Researcher: The target is the DUF1905 domain-containing protein.

Target sequence: MENKEAEIKRNVFEFQAVIEAVPDKGGAYVRYPGDIRKELGKGRVKVEVTFDGEPYLGSIVNMGVKNEDGSVCYIIGIRKDIRSKIGKQPGDMVFVKVKEFIK

Starting antibody, heavy and light variable chains, each numbered sequentially: VH: QVQLVQSGGGVVQPRRSLRLSCAASGFTFSKYFMHWVRQAPGKGLEWVAVITDNGKYKYYADSVKGRFTVSRDNSKNTLYLQMNSLRAEDTSVYYCARFLEVVFIISGSPETPDTWGQGTLVTVSS VL: QPVLTQPPSASGSPGQRVTISCSGSSSNIGDFGVNWYQQLPGTAPKLLIYSNNNRPSGVPDRFSGSKSGTSASLAISGLQSEDEAVYYCAAADYSGGASVVFGGGTKLTVL

In silico complex, binder last:
């Protein structure tokens, strides 16, 4: 197995986002402004992130959300326990830092 | 090449209205949150408003809440600030800005996250 | 009153090192990244440092930033006459809803 993919620089993405509710469920997500298909060649990736500085292990995924141009808008789910910990709910703005992409 | 060009300022009387425009080019406007920041003559910077990339959510400083409305038209790459019930203390240079968002591309350098418009003066006087 | 506290002025001679402080709270600097802006007379602010200590392309390495707890600092080494400007710190602050807060600005005089 080649270590060439291990040489790819891990990036830190910092962005503001709004917590959005998943209809008909109790879940929530934030929209990810990047395109992991172009960035990583994958449609799903595990990530270390922070929400308002709180650590969270999650995934960037395609869940059918679209950008205005019809392209895939990837999302990061945000569990209820972390939402409670930062005192936030759907409709609130949150600061997101993507610390590392996890294989 | 990333550019924000502002228009719509001027001198108005108190309690009147004015709309500012901010035209974007050189980047995918619909991907970014956009901000308004103002600066009164001889004073510091004051954040005014933010609008999400798709325009669904808007947030305001308490000093303008209920009087100012931020909006955007992504088909025209344009940001707006509707200022109603203007007061003398609203006299400022108004800046539109794209800031506080960093996207690293795996094989390249990060894009400069911040771009500010040139500023537009609004003077409220009788 | 600005939410973030900066000294109103600072000075140094060419070649010296100057630091500019920015004091905030757990609701802003404590939890969020700090940006620094340079504003030359008659111009829009220009990003100098983002996320505490990162320089955008084109900003000389004599500018550096740091953060400790609820305070941040901008350091300018090898001071030059063109560094004479007003410097603002900024951070997100979500304690009263979604907002961005600025320091009051520090006017740097070179000489």
């Amino acid at each position: 197995m080649e270590n060439k993919e291990a040489e790819i620089k891990r990036n830190v993405f910092e962005f503001q986002a709004v917590i959005e509710a998943v209809p008909d469920k109790g879940g929530a997500y934030v929209r990810y402004p990047g395109d992991i298909r172009k960035e990583l060649g994958k449609g799903r990736v595990k990530v270390e992130v922070t929400f308002d500085g709180e650590p969270y292990l999650g995934s960037i995924v395609n869940m059918g959300v679209k950008n205005e141009d019809g392209s895939v808008c990837y999302i990061i789910g945000i569990r209820k326990d972390i939402r409670s910990k930062i005192g936030k709910q759907p409709g609130d703005m949150v600061f997101v830092k993507v610390k590392e992409f996890i294989k | 090449q990333v550019q924000l060009v502002q228009s719509g300022g001027g001198v108005v009387q108190p309690r009147r209205s004015l709309r500012l425009s901010c035209a974007a080019s050189g980047f995918t406007f619909s991907k970014y949150f956009m901000h308004w920041v103002r600066q009164a003559p001889g004073k510091g910077l004051e954040w005014v408003a933010v609008i999400t990339d798709n325009g669904k959510y808007k947030y305001y400083a308490d000093s303008v809440k209920g009087r100012f409305t931020v909006s955007r038209d992504n088909s025209k790459n344009t940001l707006y600030l509707q200022m109603n019930s203007l007061r003398a203390e609203d006299t400022s240079v108004y800046y539109c800005a794209r800031f506080l968002e960093v996207v690293f591309i795996i094989s390249g350098s990060p894009e400069t996250p911040d771009t500010w418009g040139q500023g537009t003066l609004v003077t409220v006087s009788s | 009153q600005p939410v973030l506290t900066q000294p109103p002025s600072a000075s140094g001679s060419p070649g010296q090192r100057v630091t500019i402080s920015c004091s905030g709270s757990s609701s802003n600097i404590g939890d969020f990244g700090v940006n620094w802006y340079q504003q030359l007379p008659g111009t829009a602010p220009k990003l100098l440092i983002y996320s505490n200590n990162n320089r955008p392309s084109g900003v000389p390495d004599r500018f550096s930033g740091s953060k400790s707890g609820t305070s941040a600092s901008l350091a300018i080494s090898g001071l030059q006459s063109e560094d004479e400007a007003v410097y603002y710190c900024a951070a997100a602050d979500y304690s009263g809803g979604a907002s961005v807060v600025f320091g009051g600005g520090t006017k740097l005089t070179v000489l």

Modeller: Everything said here about structure or binding is inferred by computation, and none of it has been observed in an experiment.

Researcher: The first variant carries three substitutions: heavy K31R in CDR-H1, heavy V103Y in CDR-H3 and light S99P in CDR-L3. What do the old residues do?

Modeller: Heavy V103 sits against target F13, while heavy K31 and light S99 have no lasting contact. Together, the three substitutions are predicted to strengthen binding greatly, so this variant becomes the parent. Light P99 now rests on target F95, heavy R31 comes near D69 and S71, and heavy Y103 finds no stable partner. Proline's nonpolar ring plausibly suits the aromatic F95, but the three changes are not separated, so none can take the credit.

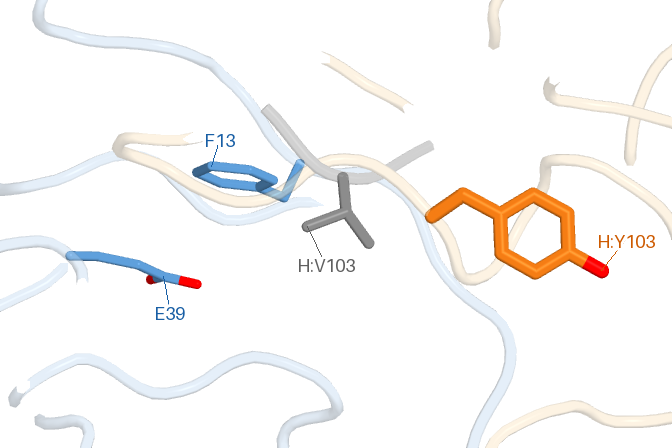
Close-up of heavy V103Y near target F13 and E39, with the old side chain in gray, the new one in orange and the target in blue. Here and below, any dashes link polar atoms that lie close in one sampled model; the description keeps to bonds found in a majority of the models.

Researcher: On that parent, what about heavy H35R in CDR-H1 with heavy Y59M in CDR-H2?

Modeller: In the parent, heavy H35 only grazes target Q16. Heavy Y59 does more: it lies against V18 and M93, and its side chain hydrogen-bonds to the backbone of G91. The pair is predicted to weaken binding, and the parent stays. Heavy M59 keeps M93 but loses V18 and the hydrogen bond, which methionine's nonpolar side chain cannot replace. The antibody also shifts on the target, and heavy F104 and I106 lose contacts with F13 and E39, so the blame can't be assigned to one substitution.

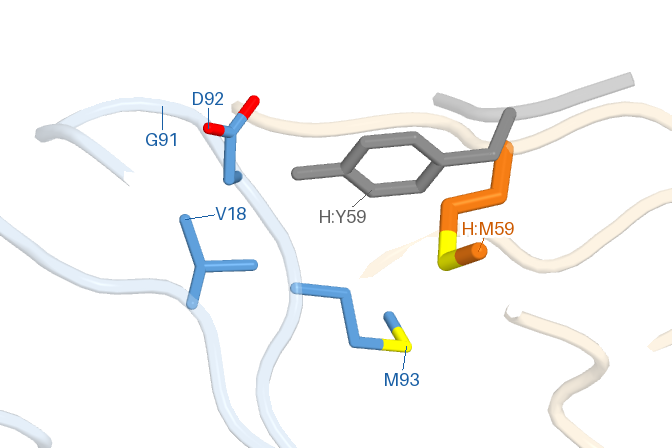
Close-up of heavy Y59M beside target V18, G91, D92 and M93.

Researcher: And heavy H35Y, heavy Y59L and heavy I106T together?

Modeller: Heavy H35 and Y59 have the roles just described, and heavy I106, in CDR-H3, covers target E39 and L40. This variant is predicted to diminish binding by a large margin, and the parent is kept. Heavy L59 touches only M93, and heavy T106 leaves E39 and L40 for a glancing contact with N11. Threonine is smaller and more polar than isoleucine, which may cost nonpolar cover over L40. How much each substitution contributes stays unknown.

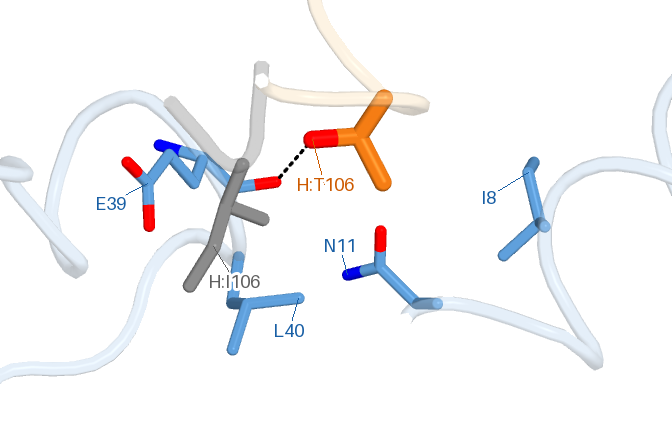
Close-up of heavy I106T near target I8, N11, E39 and L40, with the old binder laid onto the new pose.

Researcher: Then take position 59 by itself: heavy Y59R.

Modeller: That tests the tyrosine that contacts V18, M93 and the backbone of G91. Alone, the substitution is predicted to weaken binding greatly; the parent holds. Heavy R59 still lies on M93, and heavy V50 gains contact there, but V18 and the hydrogen bond to G91 are gone. The likely reason is that a charged, flexible side chain is a poor substitute for tyrosine's ring and hydroxyl beside these nonpolar residues.

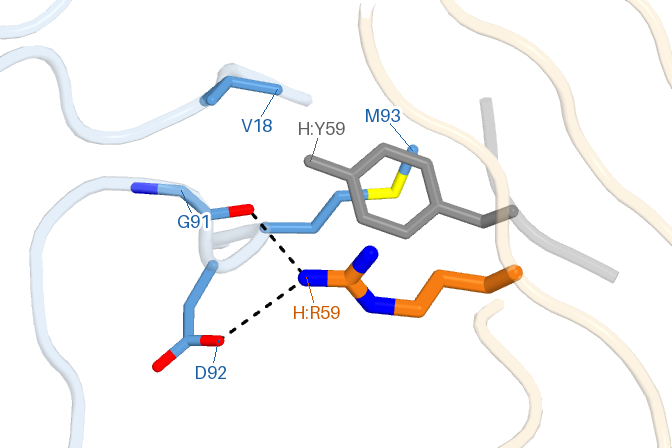
Close-up of heavy Y59R beside target V18, G91, D92 and M93.

Researcher: Does heavy Y59R fare differently alongside heavy K56R in CDR-H2 and heavy S107N in CDR-H3?

Modeller: Heavy K56 just reaches target E20, and the side chain of heavy S107 hydrogen-bonds to the backbone of E39. Again, binding is predicted to diminish greatly, and the parent is unchanged. Heavy R56 does form a salt bridge with E20, as opposite charges allow. But heavy R59 again keeps only M93, and heavy N107 trades its hydrogen bond for a light touch on K9. The gain at 56 evidently doesn't make up for the rest.

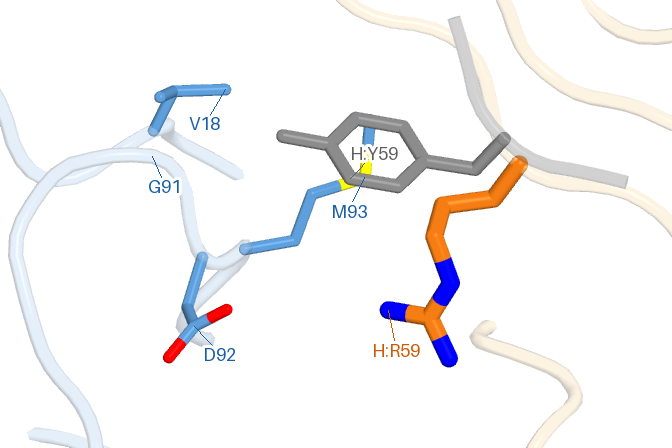
Close-up of heavy Y59R, from the variant that also carries K56R and S107N, beside target V18, G91, D92 and M93.

Researcher: What about heavy I106Y with light P99S, which restores the original serine?

Modeller: Heavy I106 covers E39 and L40; light P99 rests on F95. The prediction is of strongly weakened binding, so the parent remains. Heavy Y106 moves to slight contacts with K9, R10 and V12, light S99 has no stable contact, and the antibody shifts. Heavy K56 gains a salt bridge with E20, but the light chain loses backbone hydrogen bonds from D31 to K97 and from G33 to E14. Tyrosine may be too bulky for isoleucine's place, though the two substitutions can't be told apart.

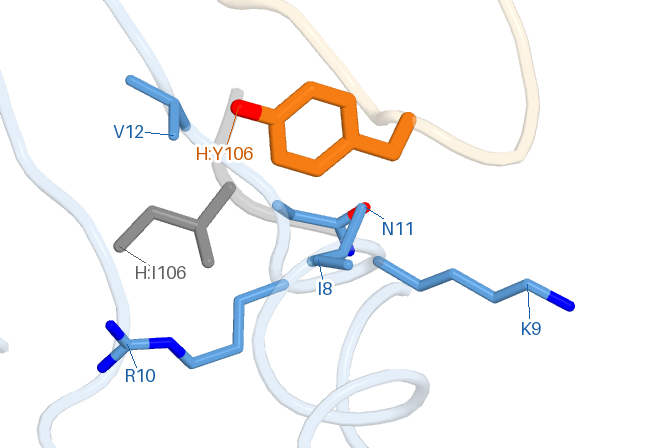
Close-up of heavy I106Y near target I8, K9, R10, N11 and V12, with the old binder laid onto the new pose.

Researcher: Next, heavy E101F in CDR-H3 and light Y94M in CDR-L3.

Modeller: Heavy E101 brushes target E14, and light Y94 lies over D52, G53 and F95. With both replaced, binding is predicted to stay about the same, and the parent is retained. Heavy F101 still only brushes E14, while light M94 keeps just D52. Elsewhere heavy K56 gains its salt bridge with E20, and the backbone of heavy I105 hydrogen-bonds to N11. Those gains may offset the contacts lost at light 94.

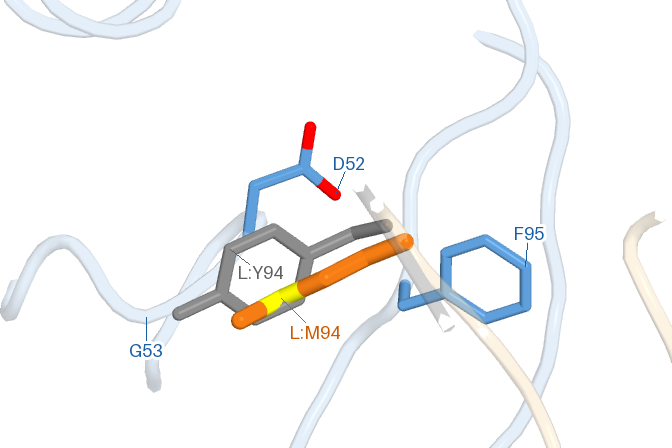
Close-up of light Y94M near target D52, G53 and F95.

Researcher: Heavy N54D and heavy Y57E in CDR-H2, plus heavy S107L in CDR-H3?

Modeller: Heavy N54 lightly meets target R31 and E68, heavy Y57 covers V18 and G91, and heavy S107 holds the backbone of E39. This variant is predicted to weaken binding by a wide margin, leaving the parent in place. The model gives no trustworthy placement, so new contacts can't be read. One plausible problem is heavy E57, which would put a negative charge in a region that includes target E20.

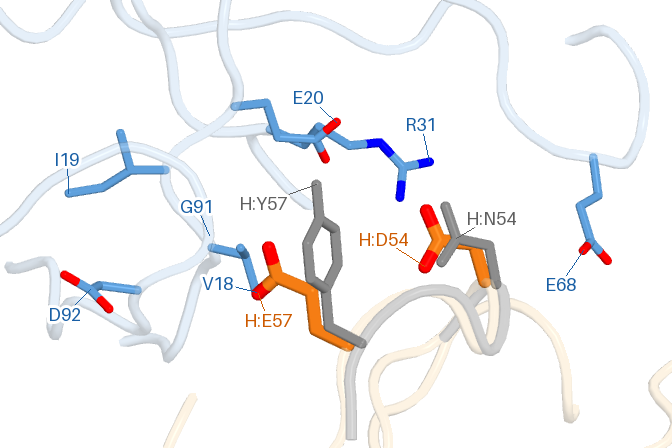
Close-up of heavy Y57E and N54D near target V18, I19, E20, R31, E68, G91 and D92, with the variant laid onto the earlier design's pose.

Researcher: Heavy Y57M alone avoids the charge. How does it do?

Modeller: The tyrosine's contacts are V18 and G91. Even without a charge, the substitution is predicted to diminish binding greatly, and the parent stands. Heavy M57 touches the same two residues, so the contacts don't explain the result. What methionine lacks is the aromatic ring and its hydroxyl, and that may matter here.

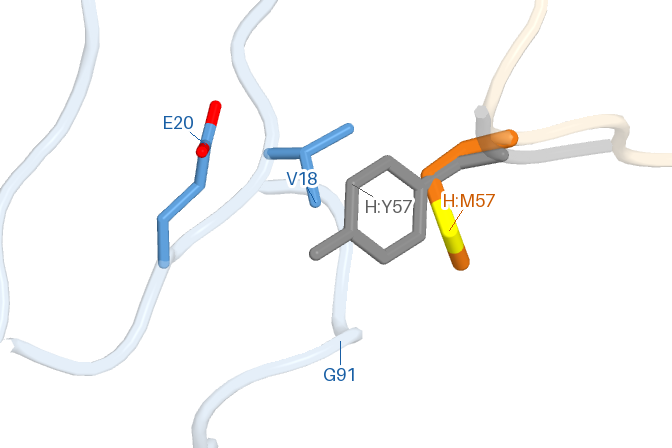
Close-up of heavy Y57M near target V18, E20 and G91.

Researcher: And heavy V50K, also in CDR-H2?

Modeller: Heavy V50 makes only light contact with target Q16 and M93. Replacing it with lysine is predicted to weaken binding greatly, so the parent carries on. On paper heavy K50 gains contacts: a hydrogen bond to Q16 and packing on M93. But the antibody shifts, and heavy F33 and I106 lose their contacts with Q16 and E39. A likely cause is the burden of placing a long, charged side chain where a small nonpolar one sat.

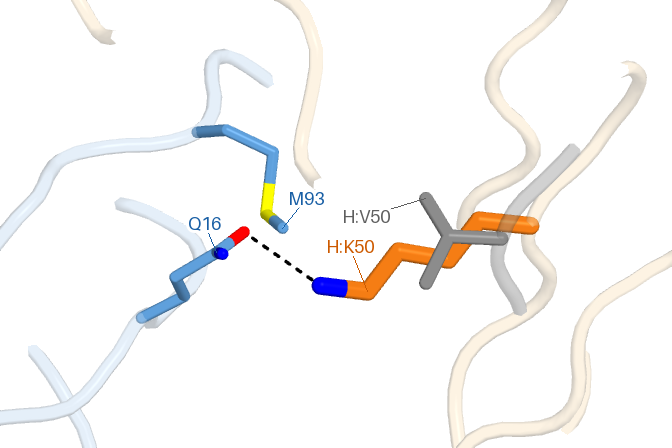
Close-up of heavy V50K near target Q16 and M93.

Researcher: Now heavy F33S in CDR-H1, heavy N54K in CDR-H2 and light D93I in CDR-L3.

Modeller: Heavy F33 lies on target Q16 and A17. Heavy N54 skims R31 and E68, and light D93 skims F95. The combination is predicted to diminish binding severely, and the parent is kept. No dependable arrangement emerges, so the new contacts are unknown. Serine is far smaller than phenylalanine and would leave much of Q16 and A17 uncovered, which is a reasonable suspicion but not an isolated cause.

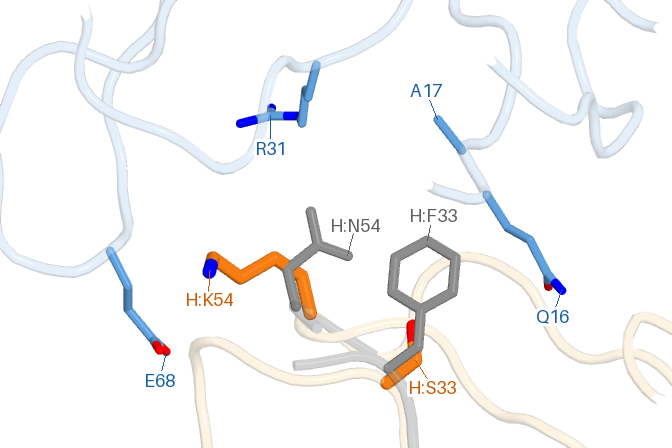
Close-up of heavy F33S and N54K near target Q16, A17, R31 and E68.

Researcher: Heavy N54Y with heavy Y59M?

Modeller: Heavy N54 has its faint contacts with R31 and E68; heavy Y59 has V18, M93 and the backbone of G91. Binding is predicted to weaken greatly, and the parent stays put. The modelled placement is too uncertain to interpret. Losing the tyrosine at 59 fits the earlier variants there, but heavy N54Y may contribute too.

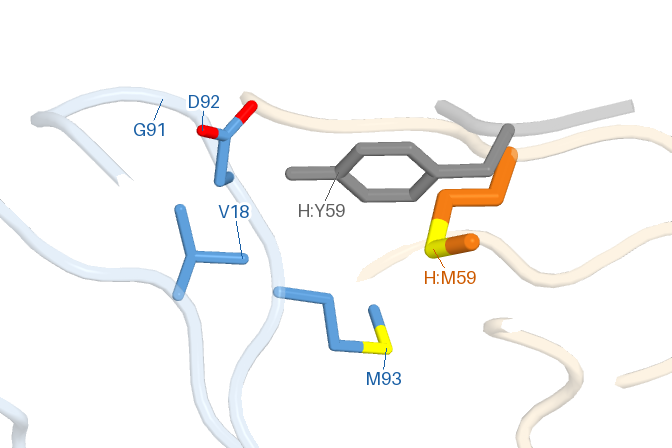
Close-up of heavy Y59M, from the variant that also carries N54Y, beside target V18, G91, D92 and M93.

Researcher: Moving to CDR-L1, what does light G33S do?

Modeller: Light G33 hydrogen-bonds to target E14 through its backbone. This single substitution is predicted to boost binding, and it gives a new parent. Light S33 keeps the backbone bond and adds a second hydrogen bond to E14 from its side chain. A small polar group beside an acidic residue is a sensible reason. Heavy R31, Y103 and F104 also gain contacts with D69, E39 and Y32, while heavy F33 loses Q16.

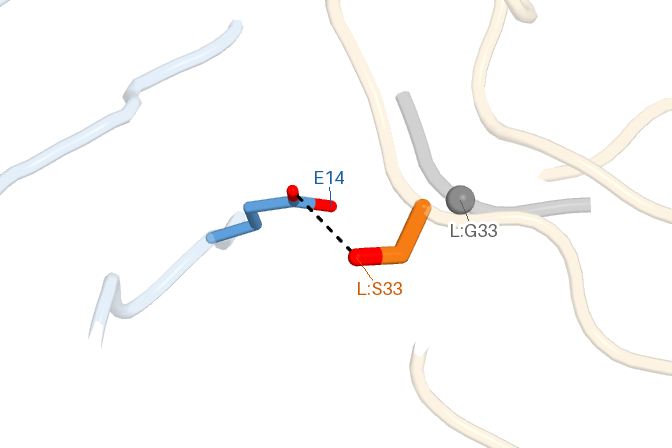
Close-up of light G33S at target E14.

Researcher: On this new parent, would light S33R go further, combined with heavy I106T?

Modeller: Light S33 makes both hydrogen bonds to E14, and heavy I106 now only skirts E7 and I8. The pair is predicted to weaken binding, so light S33 and heavy I106 remain. Light R33 keeps the backbone bond and forms a salt bridge with E14, and heavy T106 reaches E39. Yet the antibody shifts, and heavy R31 loses P33, N67 and D69. Arginine's bulk may disturb the fit, but the substitutions aren't separated.

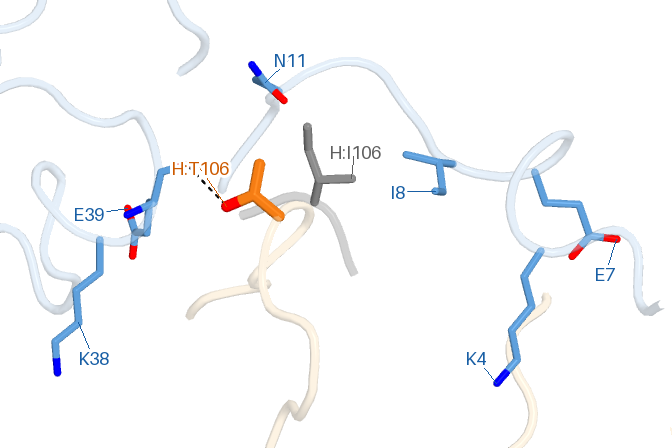
Close-up of heavy I106T near target K4, E7, I8, N11, K38 and E39.

Researcher: Light D31S, also in CDR-L1?

Modeller: Light D31 hydrogen-bonds to target K97 through its backbone. Its replacement is predicted to leave binding essentially unchanged, and the parent is retained. Light S31 keeps that same bond, which probably explains the tolerance: the backbone, not the side chain, makes the contact. A few heavy-chain contacts, from S30 and Y103, disappear without a clear effect.

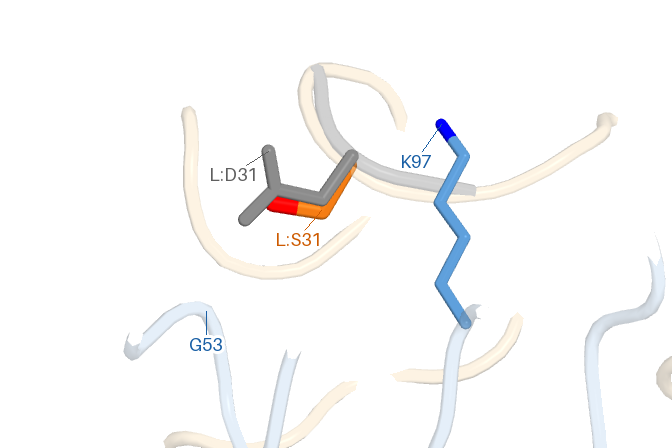
Close-up of light D31S near target G53 and K97.

Researcher: Heavy E101V in CDR-H3 and light A92Y in CDR-L3?

Modeller: Heavy E101 scarcely meets target F13 and P33, and light A92 lies on F95. Together they are predicted to strengthen binding, and this variant becomes the parent. Light Y92 spreads over E14, F15, Q16 and F95, whereas heavy V101 has no lasting contact. Heavy F33 also settles on Q16 and A17, and heavy H35 hydrogen-bonds to Q16. A larger aromatic side chain covering more of the target is the likely gain, though heavy E101V could share in it.

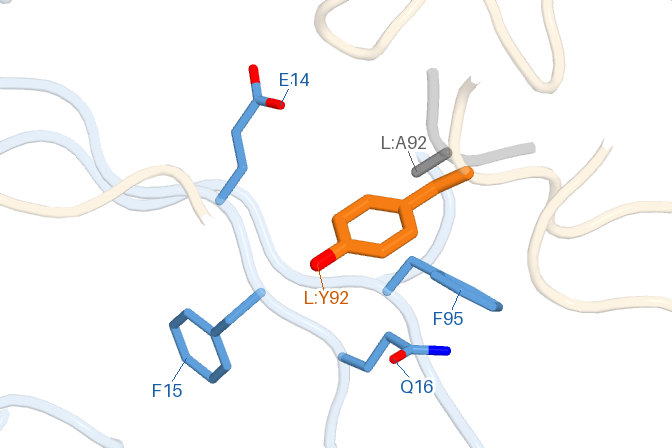
Close-up of light A92Y near target E14, F15, Q16 and F95.

Researcher: Heavy P110I, farther along CDR-H3?

Modeller: Heavy P110 has no lasting contact with the target. Its substitution is predicted to make no real difference to binding, and the parent is unchanged. Heavy I110 has no lasting contact either, which fits the neutral result.

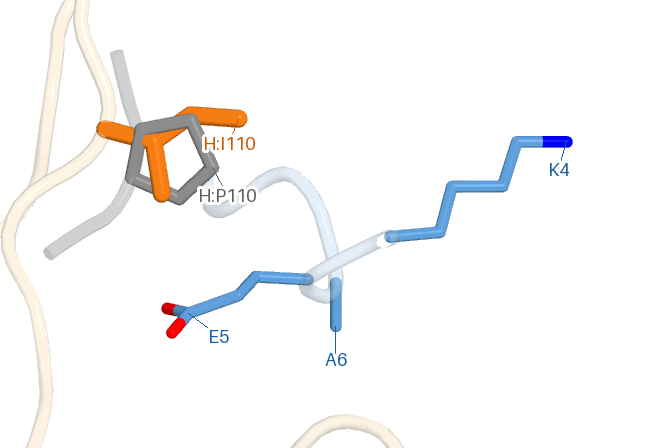
Close-up of heavy P110I, with target K4, E5 and A6 the nearest residues drawn.

Researcher: And heavy Y32N in CDR-H1?

Modeller: Heavy Y32 also lacks a stable target contact. Binding is again predicted to hold level, so the parent stays. Heavy N32 touches nothing on the target, so the swap changes little at the interface.

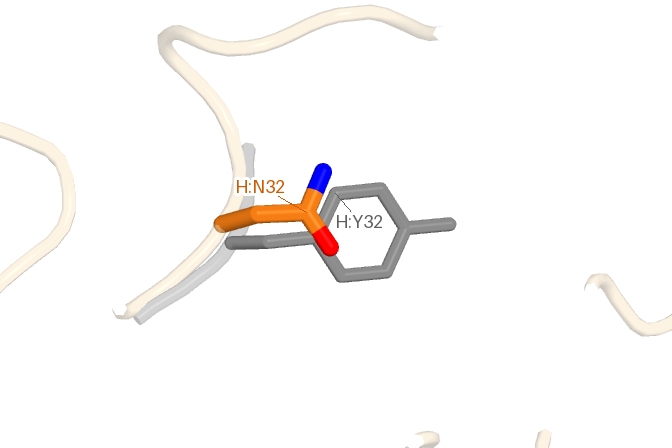
Close-up of heavy Y32N, where no target residue is close enough to be drawn.

Researcher: Which design is the overall best, then?

Modeller: It is the parent that came from heavy E101V and light A92Y. It also carries heavy K31R and V103Y and light G33S and S99P. Relative to the start, it is predicted to strengthen binding greatly, and its modelled interface is confident.

Final antibody, heavy and light variable chains: VH: QVQLVQSGGGVVQPRRSLRLSCAASGFTFSRYFMHWVRQAPGKGLEWVAVITDNGKYKYYADSVKGRFTVSRDNSKNTLYLQMNSLRAEDTSVYYCARFLVVYFIISGSPETPDTWGQGTLVTVSS VL: QPVLTQPPSASGSPGQRVTISCSGSSSNIGDFSVNWYQQLPGTAPKLLIYSNNNRPSGVPDRFSGSKSGTSASLAISGLQSEDEAVYYCAAYDYSGGAPVVFGGGTKLTVL

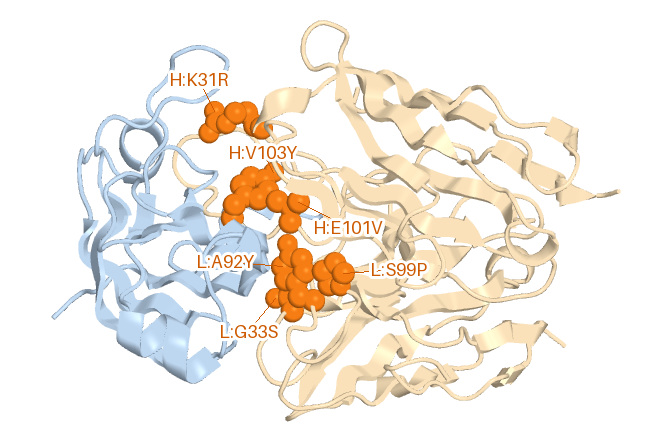
The whole final complex, with the target in pale blue, the binder in pale orange and the side chains that differ from the start as orange spheres.

Researcher: What does this target want from a binder?

Modeller: The predictions favor tyrosine at heavy 59 most clearly. It covers V18 and M93 and hydrogen-bonds to the backbone of G91; arginine alone fails there, and methionine and leucine fail in combinations. Tyrosine is also favored at heavy 57, since methionine alone is costly even with its contacts kept. Heavy 50 should stay small and nonpolar.

On the light chain, serine at 33 suits E14, while arginine there did poorly alongside another change. Tyrosine at 92 and proline at 99 look useful against the surface around F95, but each arrived with other substitutions. The same doubt covers keeping phenylalanine at heavy 33, over Q16 and A17, and isoleucine at heavy 106, near E39.

Charge can help where it has a partner: heavy D53 pairs with target R31, and heavy K56 with E20, though neither position was tested alone. What the predictions advise against is charge at heavy 50 or 59, and counting a new contact as a gain in itself. Heavy K50 and R56 and light R33 all made new polar contacts in variants predicted to bind less well. Light 31 and heavy 32 and 110 tolerate the single changes tried, so they offer freedom but little predicted gain.